# A nanobody against acyl carrier protein

This site on an alphaproteobacterial acyl carrier protein poses a mixed chemical problem. A run of aspartates lies beside a partly hydrophobic helical surface bordered by arginines, so a binder must accommodate both charges and pay for any polar group it buries.

Target: MTEAEIIDRIEALVRDELDDDAISIQRSTRAVDVPGWDSLAHVRIVVAIERAFGVRFPMSAIGDVRDVGGLVDLIRRTA

Starting nanobody: QVQLQESGGGLVQPGGSLRLSCAASGTTTGFYRAGWYRQAPGKERELVASIRSSGRTKYAESVEGRFTISRDNVKNTLYLQMNSLKPEDTAMYYCRDDFTRSWGQGTQVTVSS

In silico complex, binder last:
Amino acid sequence: MTEAEIIDRIEALVRDELDDDAISIQRSTRAVDVPGWDSLAHVRIVVAIERAFGVRFPMSAIGDVRDVGGLVDLIRRTA
Amino acid sequence: QVQLQESGGGLVQPGGSLRLSCAASGTTTGFYRAGWYRQAPGKERELVASIRSSGRTKYAESVEGRFTISRDNVKNTLYLQMNSLKPEDTAMYYCRDDFTRSWGQGTQVTVSS
């Protein structure tokens, strides 16, 4: 999968978990930039990503993610 | 890659019920974002029911209250329970895994007396 395809899937999962179909994300998007993406939502979104992509992230790697680009890179390393 | 196979279609009388199943095989992560579509002869394929990663569901107005989408992530199976069937529900029914963008081959549902 290309980076663009991965971001598209993450966007769908974020929209679903936050119940907001108007959300757009890109590589530079941070959780603080997205309304409703608080620490509890972040856990739900990460779990949704793990399940959807069939990956399991190390807990330390989850804490080091700064933006959507970091999630993309983590998915690619773990997949 | 994901392979999808629908089953459970057939001939049924008006007012009857059918339960469609869609089994996923291959490299699958379950039906975390998925839907059922249908296509009648001479018409465009239309969304019948969808289920999102959050578990929220959406239905076409014409089937709301009669059809129920559900999933079993252990069996990697998507379901469509169809009750109170009408002749206008006659169509080829397809499942779609929105995450993998995969389609099934379809199962025919025919509602006729």
């Amino acid at each position: 999968m290309t980076e663009a395809e991965i971001i598209d899937r993450i966007e769908a999962l974020v929209r679903d978990e936050l119940d907001d179909d108007a959300i757009s994300i890109q590589r530079s998007t941070r959780a603080v930039d997205v309304p409703g993406w608080d620490s509890l939502a972040h856990v739900r979104i990460v779990v949704a990503i793990e399940r959807a992509f069939g990956v399991r992230f190390p807990m330390s790697a989850i804490g080091d993610v700064r933006d959507v680009g970091g999630l993309v890179d983590l998915i690619r390393r773990t997949a | 890659q994901v392979q999808l196979q629908e089953s459970g279609g057939g001939l049924v009388q008006p007012g009857g019920s059918l339960r469609l199943s869609c089994a996923a095989s291959g490299t699958t992560t379950g039906f975390y974002r998925a839907g059922w579509y249908r296509q009648a002869p001479g018409k465009e394929r239309e969304l019948v029911a969808s289920i999102r990663s959050s578990g929220r569901t959406k239905y076409a107005e014409s089937v709301e209250g009669r059809f129920t989408i559900s999933r079993d992530n252990v069996k990697n199976t998507l379901y469509l329970q169809m009750n109170s069937l009408k002749p206008e529900d006659t169509a080829m029914y397809y499942c779609r895994d929105d995450f993998t963008r995969s389609w099934g081959q379809g199962t025919q549902v025919t509602v006729s007396s």

Every structure, gain and loss described here is computed rather than measured. Numbering is sequential along each chain, not an antibody scheme. Each mutant is built on and compared with the incumbent, the best design so far, and edits always refer to the nanobody.

## CDR2 and CDR1 around the aspartates

Arg52Lys/Ser53Arg/Arg56Thr/Thr100Ala is predicted to destabilize the complex severely. In the incumbent, Arg52 and Arg56 form salt bridges to the target's Asp16, Asp19 and Asp21, while Ser53 hydrogen-bonds to Asp16. The mutant cannot be placed reliably, perhaps because arginine crowds the serine's niche and threonine cannot pair with a carboxylate as arginine does.

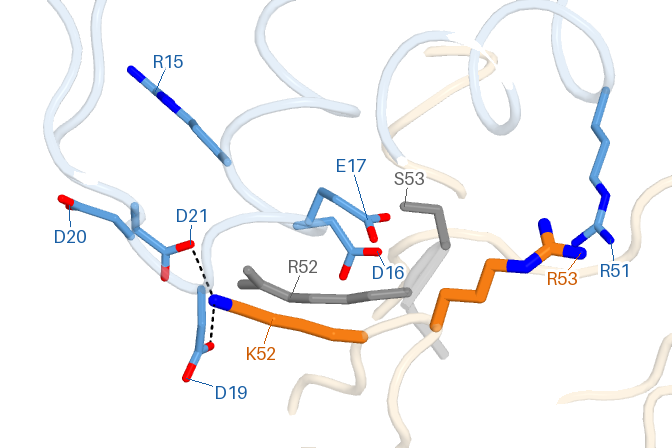
Ser53Arg and Arg52Lys near target Asp16, Asp19 and Asp21, with old side chains gray, new ones orange and target residues blue. The close-ups each come from a single predicted structure, whose polar contacts are dashed; the text follows the consensus of the predictions, so the two can differ.

Tyr32Trp/Ser54Asn/Thr100Asn outperforms the start in silico by a wide margin. Trp32 lies against target Arg51 and Ala52, as the tyrosine did. Asn54 turns a glancing contact into a hydrogen bond with the target's Asp16 backbone, and Asn100 just brushes its Arg9. The binder's Arg33 also gains a hydrogen bond to the target's Ala12 backbone, and Phe99 reaches target Leu13. The fit seems snugger, though no single edit can be credited. This mutant becomes the incumbent.

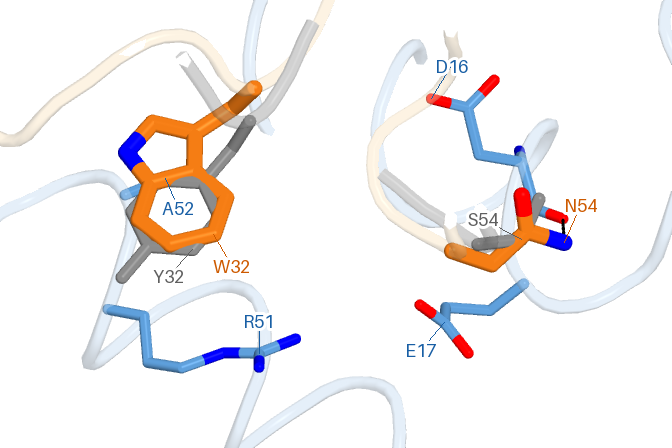
Tyr32Trp and Ser54Asn with target Asp16, Glu17, Arg51 and Ala52.

## CDR3 and the helical surface

Thr29Ile/Ser53Arg/Asn54Glu/Phe99Tyr is much less likely to bind, by the model, and yields no dependable structure. The incumbent's Phe99 rests against target Arg9, Leu13, Ala52 and Phe53, where an added hydroxyl may be hard to satisfy. Isoleucine also lacks Thr29's hydroxyl, and Glu54 would bring negative charge toward target Asp16.

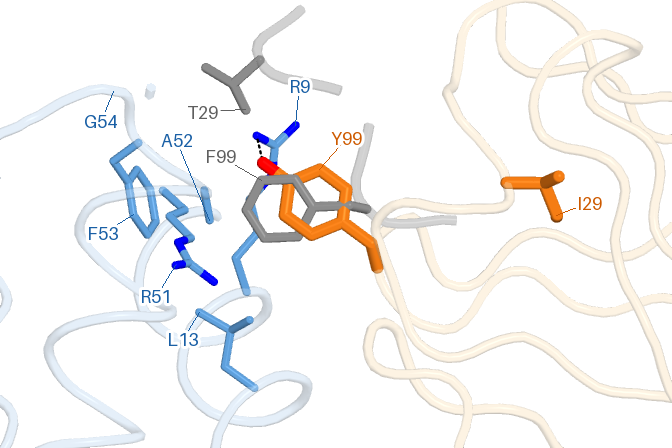
Phe99Tyr and Thr29Ile with target Arg9, Leu13, Ala52 and Phe53.

Thr29Glu/Asn54Lys/Arg56Tyr/Phe99Trp underperforms badly in silico. Its placement is uncertain, but tyrosine cannot reproduce Arg56's salt bridge to target Asp19, and tryptophan may be too large for Phe99's space.

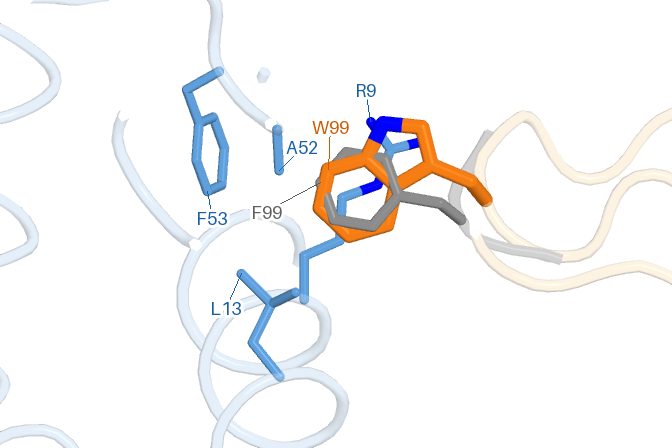
Phe99Trp among target Arg9, Leu13, Ala52 and Phe53.

With Arg52Lys/Arg56Ile/Phe99Ile, predicted stability drops steeply and no clear binding mode emerges. Both CDR2 arginines facing the target's aspartates are gone. Isoleucine keeps position 99 hydrophobic, but its branched shape may substitute poorly for a flat ring.

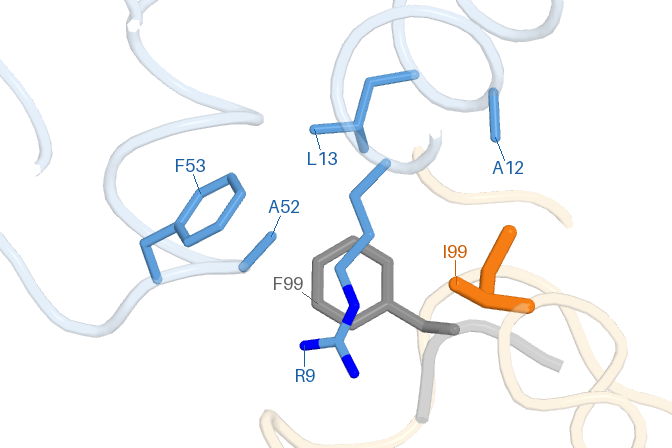
Phe99Ile beside target Ala12, Leu13 and Phe53.

Thr29Ser/Arg33Gly/Arg52Ser/Phe99Ser is predicted to destabilize the complex greatly. Every side chain shrinks, removing the arginines paired with target Asp16 and the ring against Leu13. Probably too little remains to fix an orientation, and the model settles on none.

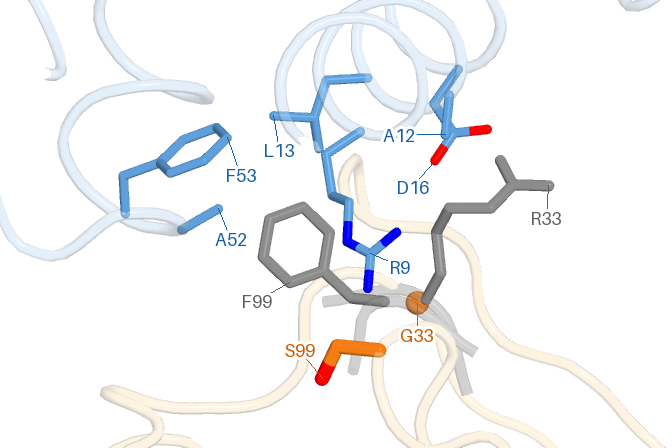
Phe99Ser and Arg33Gly overlaid on the incumbent's pose, near target Leu13, Asp16 and Phe53.

The model rates Thr29Trp/Arg56Asn/Phe99Asp far less likely to bind and cannot dock it convincingly. Aspartate might in principle pair with target Arg9, but burying it against Leu13 and Phe53 should be costly. The binder also gives up Arg56's charge.

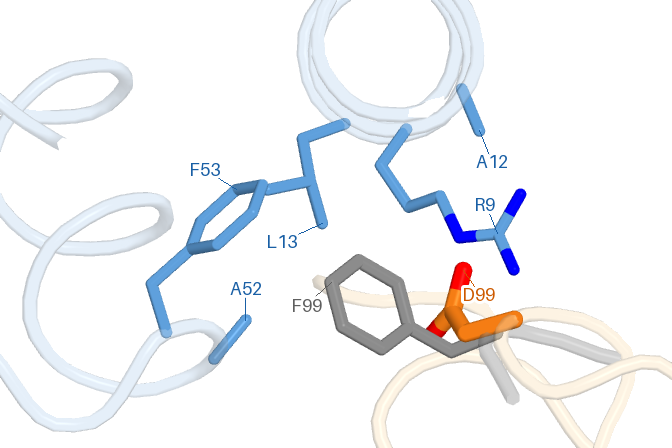
Phe99Asp overlaid on the incumbent's pose, near target Arg9, Leu13 and Phe53.

Arg33His/Phe99Trp/Asn100Leu/Arg101Tyr falls far below the incumbent in silico, with its position unresolved. It replaces the arginines that paired with target Asp16 and Asp8 and again enlarges the ring at 99. These effects cannot be separated.

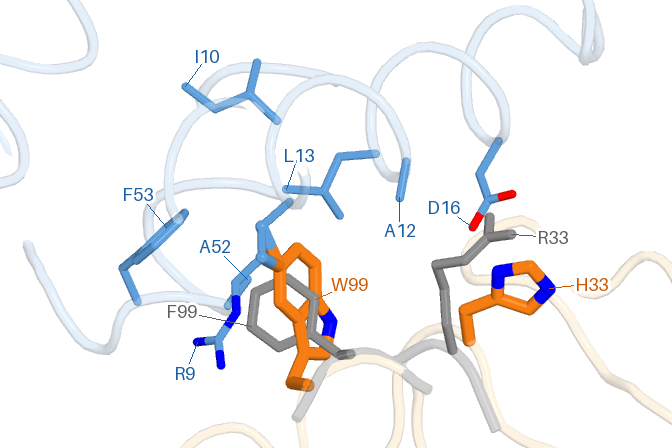
Phe99Trp and Arg33His with target Arg9, Leu13, Asp16 and Phe53.

Thr29Gln/Asn54Asp/Phe99Trp is also predicted to be strongly destabilizing, and has no trustworthy structure despite keeping every arginine. Suspicion of tryptophan at 99 grows, although Asp54 could equally be repelled by target Asp16, whose backbone Asn54 engaged.

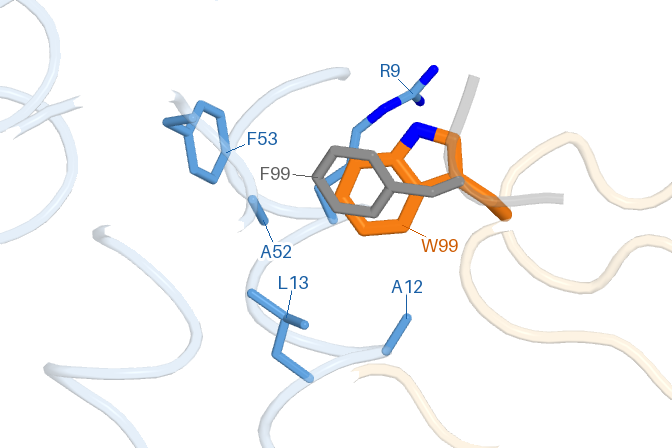
Phe99Trp beside target Ala12, Leu13 and Phe53.

## The contacts around target Asp16

Arg33Lys/Ser53Thr/Asn54Thr/Arg56Trp underperforms heavily in silico and finds no definite orientation. Lysine and threonine look like conservative replacements for Arg33 and Ser53, but their geometry may disturb the hydrogen bonding around target Asp16. Tryptophan meanwhile forfeits the salt bridge to Asp19.

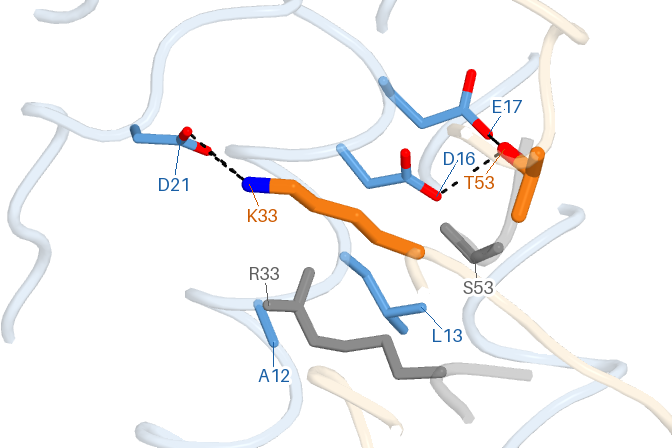
Ser53Thr and Arg33Lys near target Ala12, Asp16 and Asp21.

Thr28Ile/Arg33Thr/Asn54Ser/Arg101Ala is predicted to stabilize the complex, and becomes the incumbent. The nanobody shifts, and Thr33 hydrogen-bonds to target Asp16 through both backbone and side chain, replacing the arginine's salt bridge. Trp32 now also reaches target Leu13 and Ala48, while the binder's Arg52 trades its salt bridge with Asp16 for one with Asp19. Ala101 gives up the pairing with target Asp8 but removes a positive charge near Arg9.

The binder's Thr29 loses its hold on the target backbone, and Ile28, Ser54 and Ala101 make no lasting contact. Closer seating of Trp32 and relief of repulsion plausibly outweigh the losses.

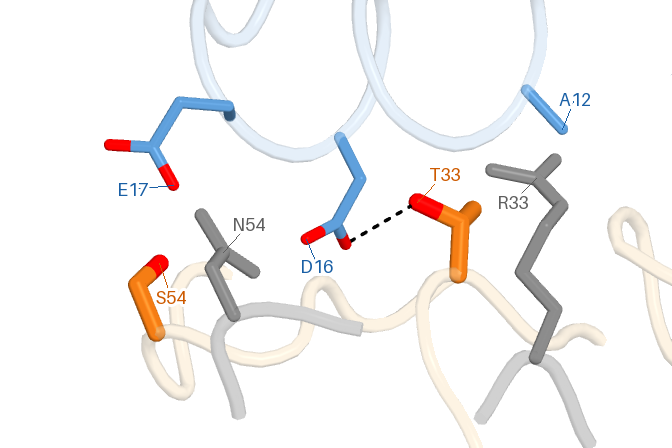
Arg33Thr and Asn54Ser with target Ala12, Asp16 and Glu17.

Arg52Tyr/Ser53Ile/Arg56Ile is far less likely to bind, by the model, which cannot position it with confidence. It removes both arginines pairing with target Asp19 and the serine hydroxyl at Asp16, presumably leaving those carboxylates facing largely nonpolar groups.

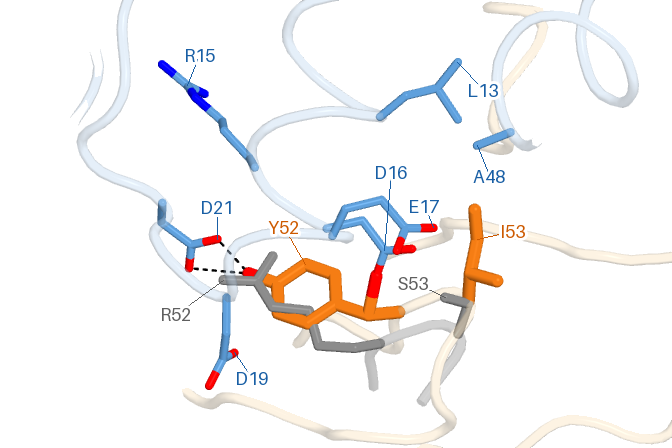
Arg52Tyr and Ser53Ile near target Asp16, Asp19 and Asp21.

Trp32Tyr/Thr33Arg/Arg56Ser brings a large predicted loss of stability and no reliable complex. Tyr32 and Arg33 were both accommodated in the starting design, so the loss may reflect their altered surroundings, or serine's inability to replace Arg56 at target Asp19.

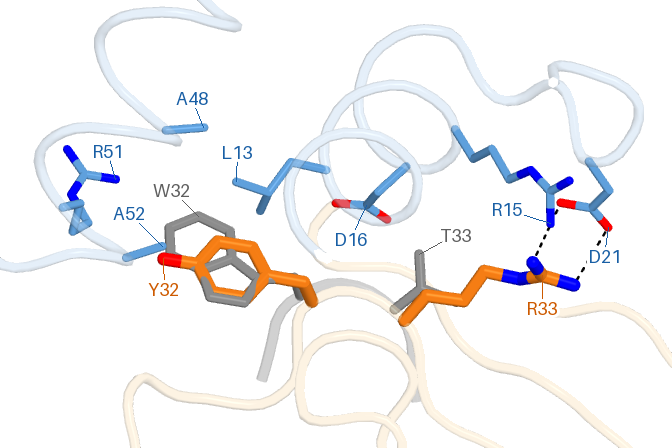
Trp32Tyr and Thr33Arg with target Leu13, Asp16, Ala48 and Arg51.

## The ring at 99 and the polar contacts

Thr29Ser/Arg56Lys/Phe99Met underperforms sharply in silico. Here the new contacts can be read. Lys56 keeps the salt bridge to target Asp19, and position 29 remains marginal. Met99 still touches target Arg9 and Leu13, but loses Ala52, Phe53 and the backbone hydrogen bond to Arg9. That makes the missing ring the likeliest cause.

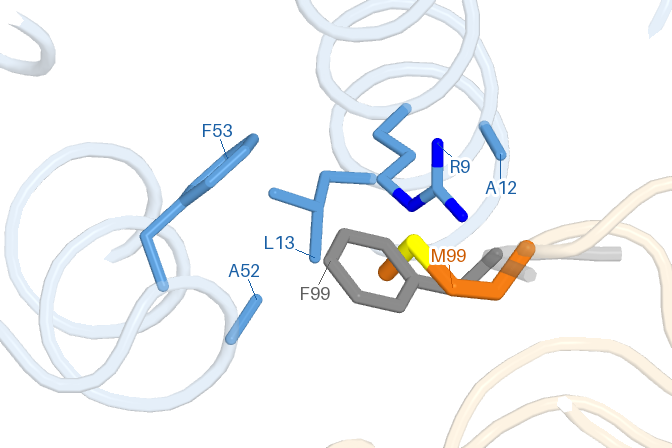
Phe99Met among target Arg9, Leu13, Ala52 and Phe53.

By the model, Thr33Ala/Arg52Phe/Asn100Asp is much less likely to bind, and its geometry is unclear. Alanine lacks the hydroxyl that engaged target Asp16, and phenylalanine offers Asp19 and Asp21 no countercharge. Any attraction between Asp100 and target Arg9 apparently cannot compensate.

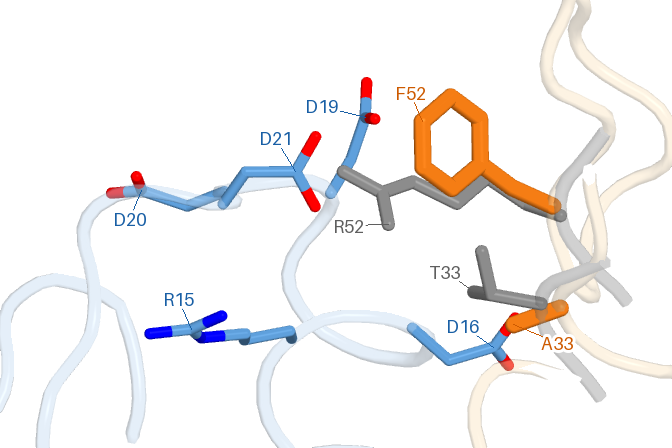
Arg52Phe and Thr33Ala overlaid on the incumbent's pose, near target Asp16, Asp19 and Asp21.

Thr33Pro/Asp98Gly/Phe99Leu is predicted to destabilize the complex profoundly, leaving no well-defined arrangement. Proline has neither the backbone NH nor the hydroxyl that Thr33 offers target Asp16. Asp98 only grazed the target, but glycine may loosen CDR3 just as leucine removes its ring.

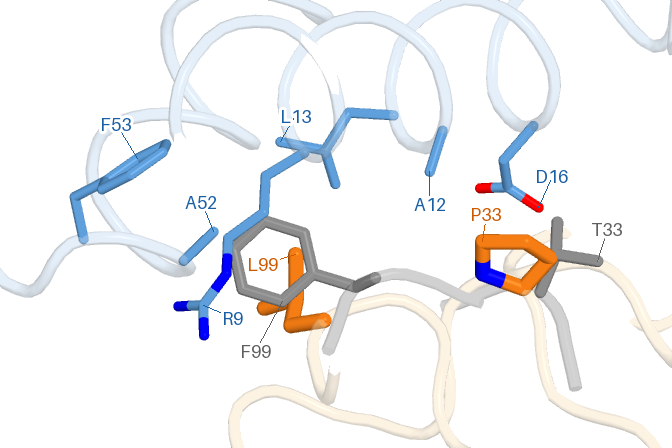
Phe99Leu and Thr33Pro with target Leu13, Asp16 and Phe53.

## What the target wants

The best design carries Thr28Ile/Tyr32Trp/Arg33Thr/Thr100Asn/Arg101Ala. It far outperforms the start in silico, and its interface is predicted with confidence.

Final nanobody: QVQLQESGGGLVQPGGSLRLSCAASGTITGFWTAGWYRQAPGKERELVASIRSSGRTKYAESVEGRFTISRDNVKNTLYLQMNSLKPEDTAMYYCRDDFNASWGQGTQVTVSS

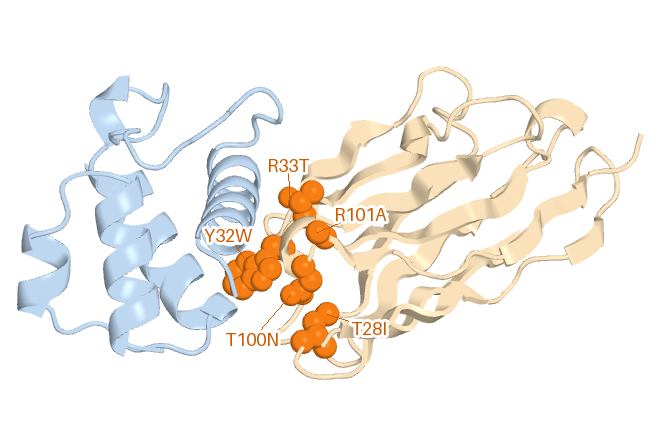
The whole final complex, target pale blue and binder pale orange, with side chains that differ from the start as orange spheres.

The predictions favor two aromatic residues on the target's helices: the binder's Trp32 against Leu13, Ala48, Arg51 and Ala52, and its Phe99 against Arg9, Leu13, Ala52 and Phe53. At target Asp16, they favor small hydrogen-bond donors, Thr33 and Ser53. The acidic loop calls for positive charge, with the binder's Arg52 pairing with Asp19 and Asp21, and Arg56 and Lys58 also engaging Asp19.

They argue against replacing Phe99, even with another hydrophobic residue, adding bulk at 53, or removing charge at 52 or 56. Positive charge near target Arg9 may also be best avoided. Because every mutant combines several edits, these preferences remain inferences.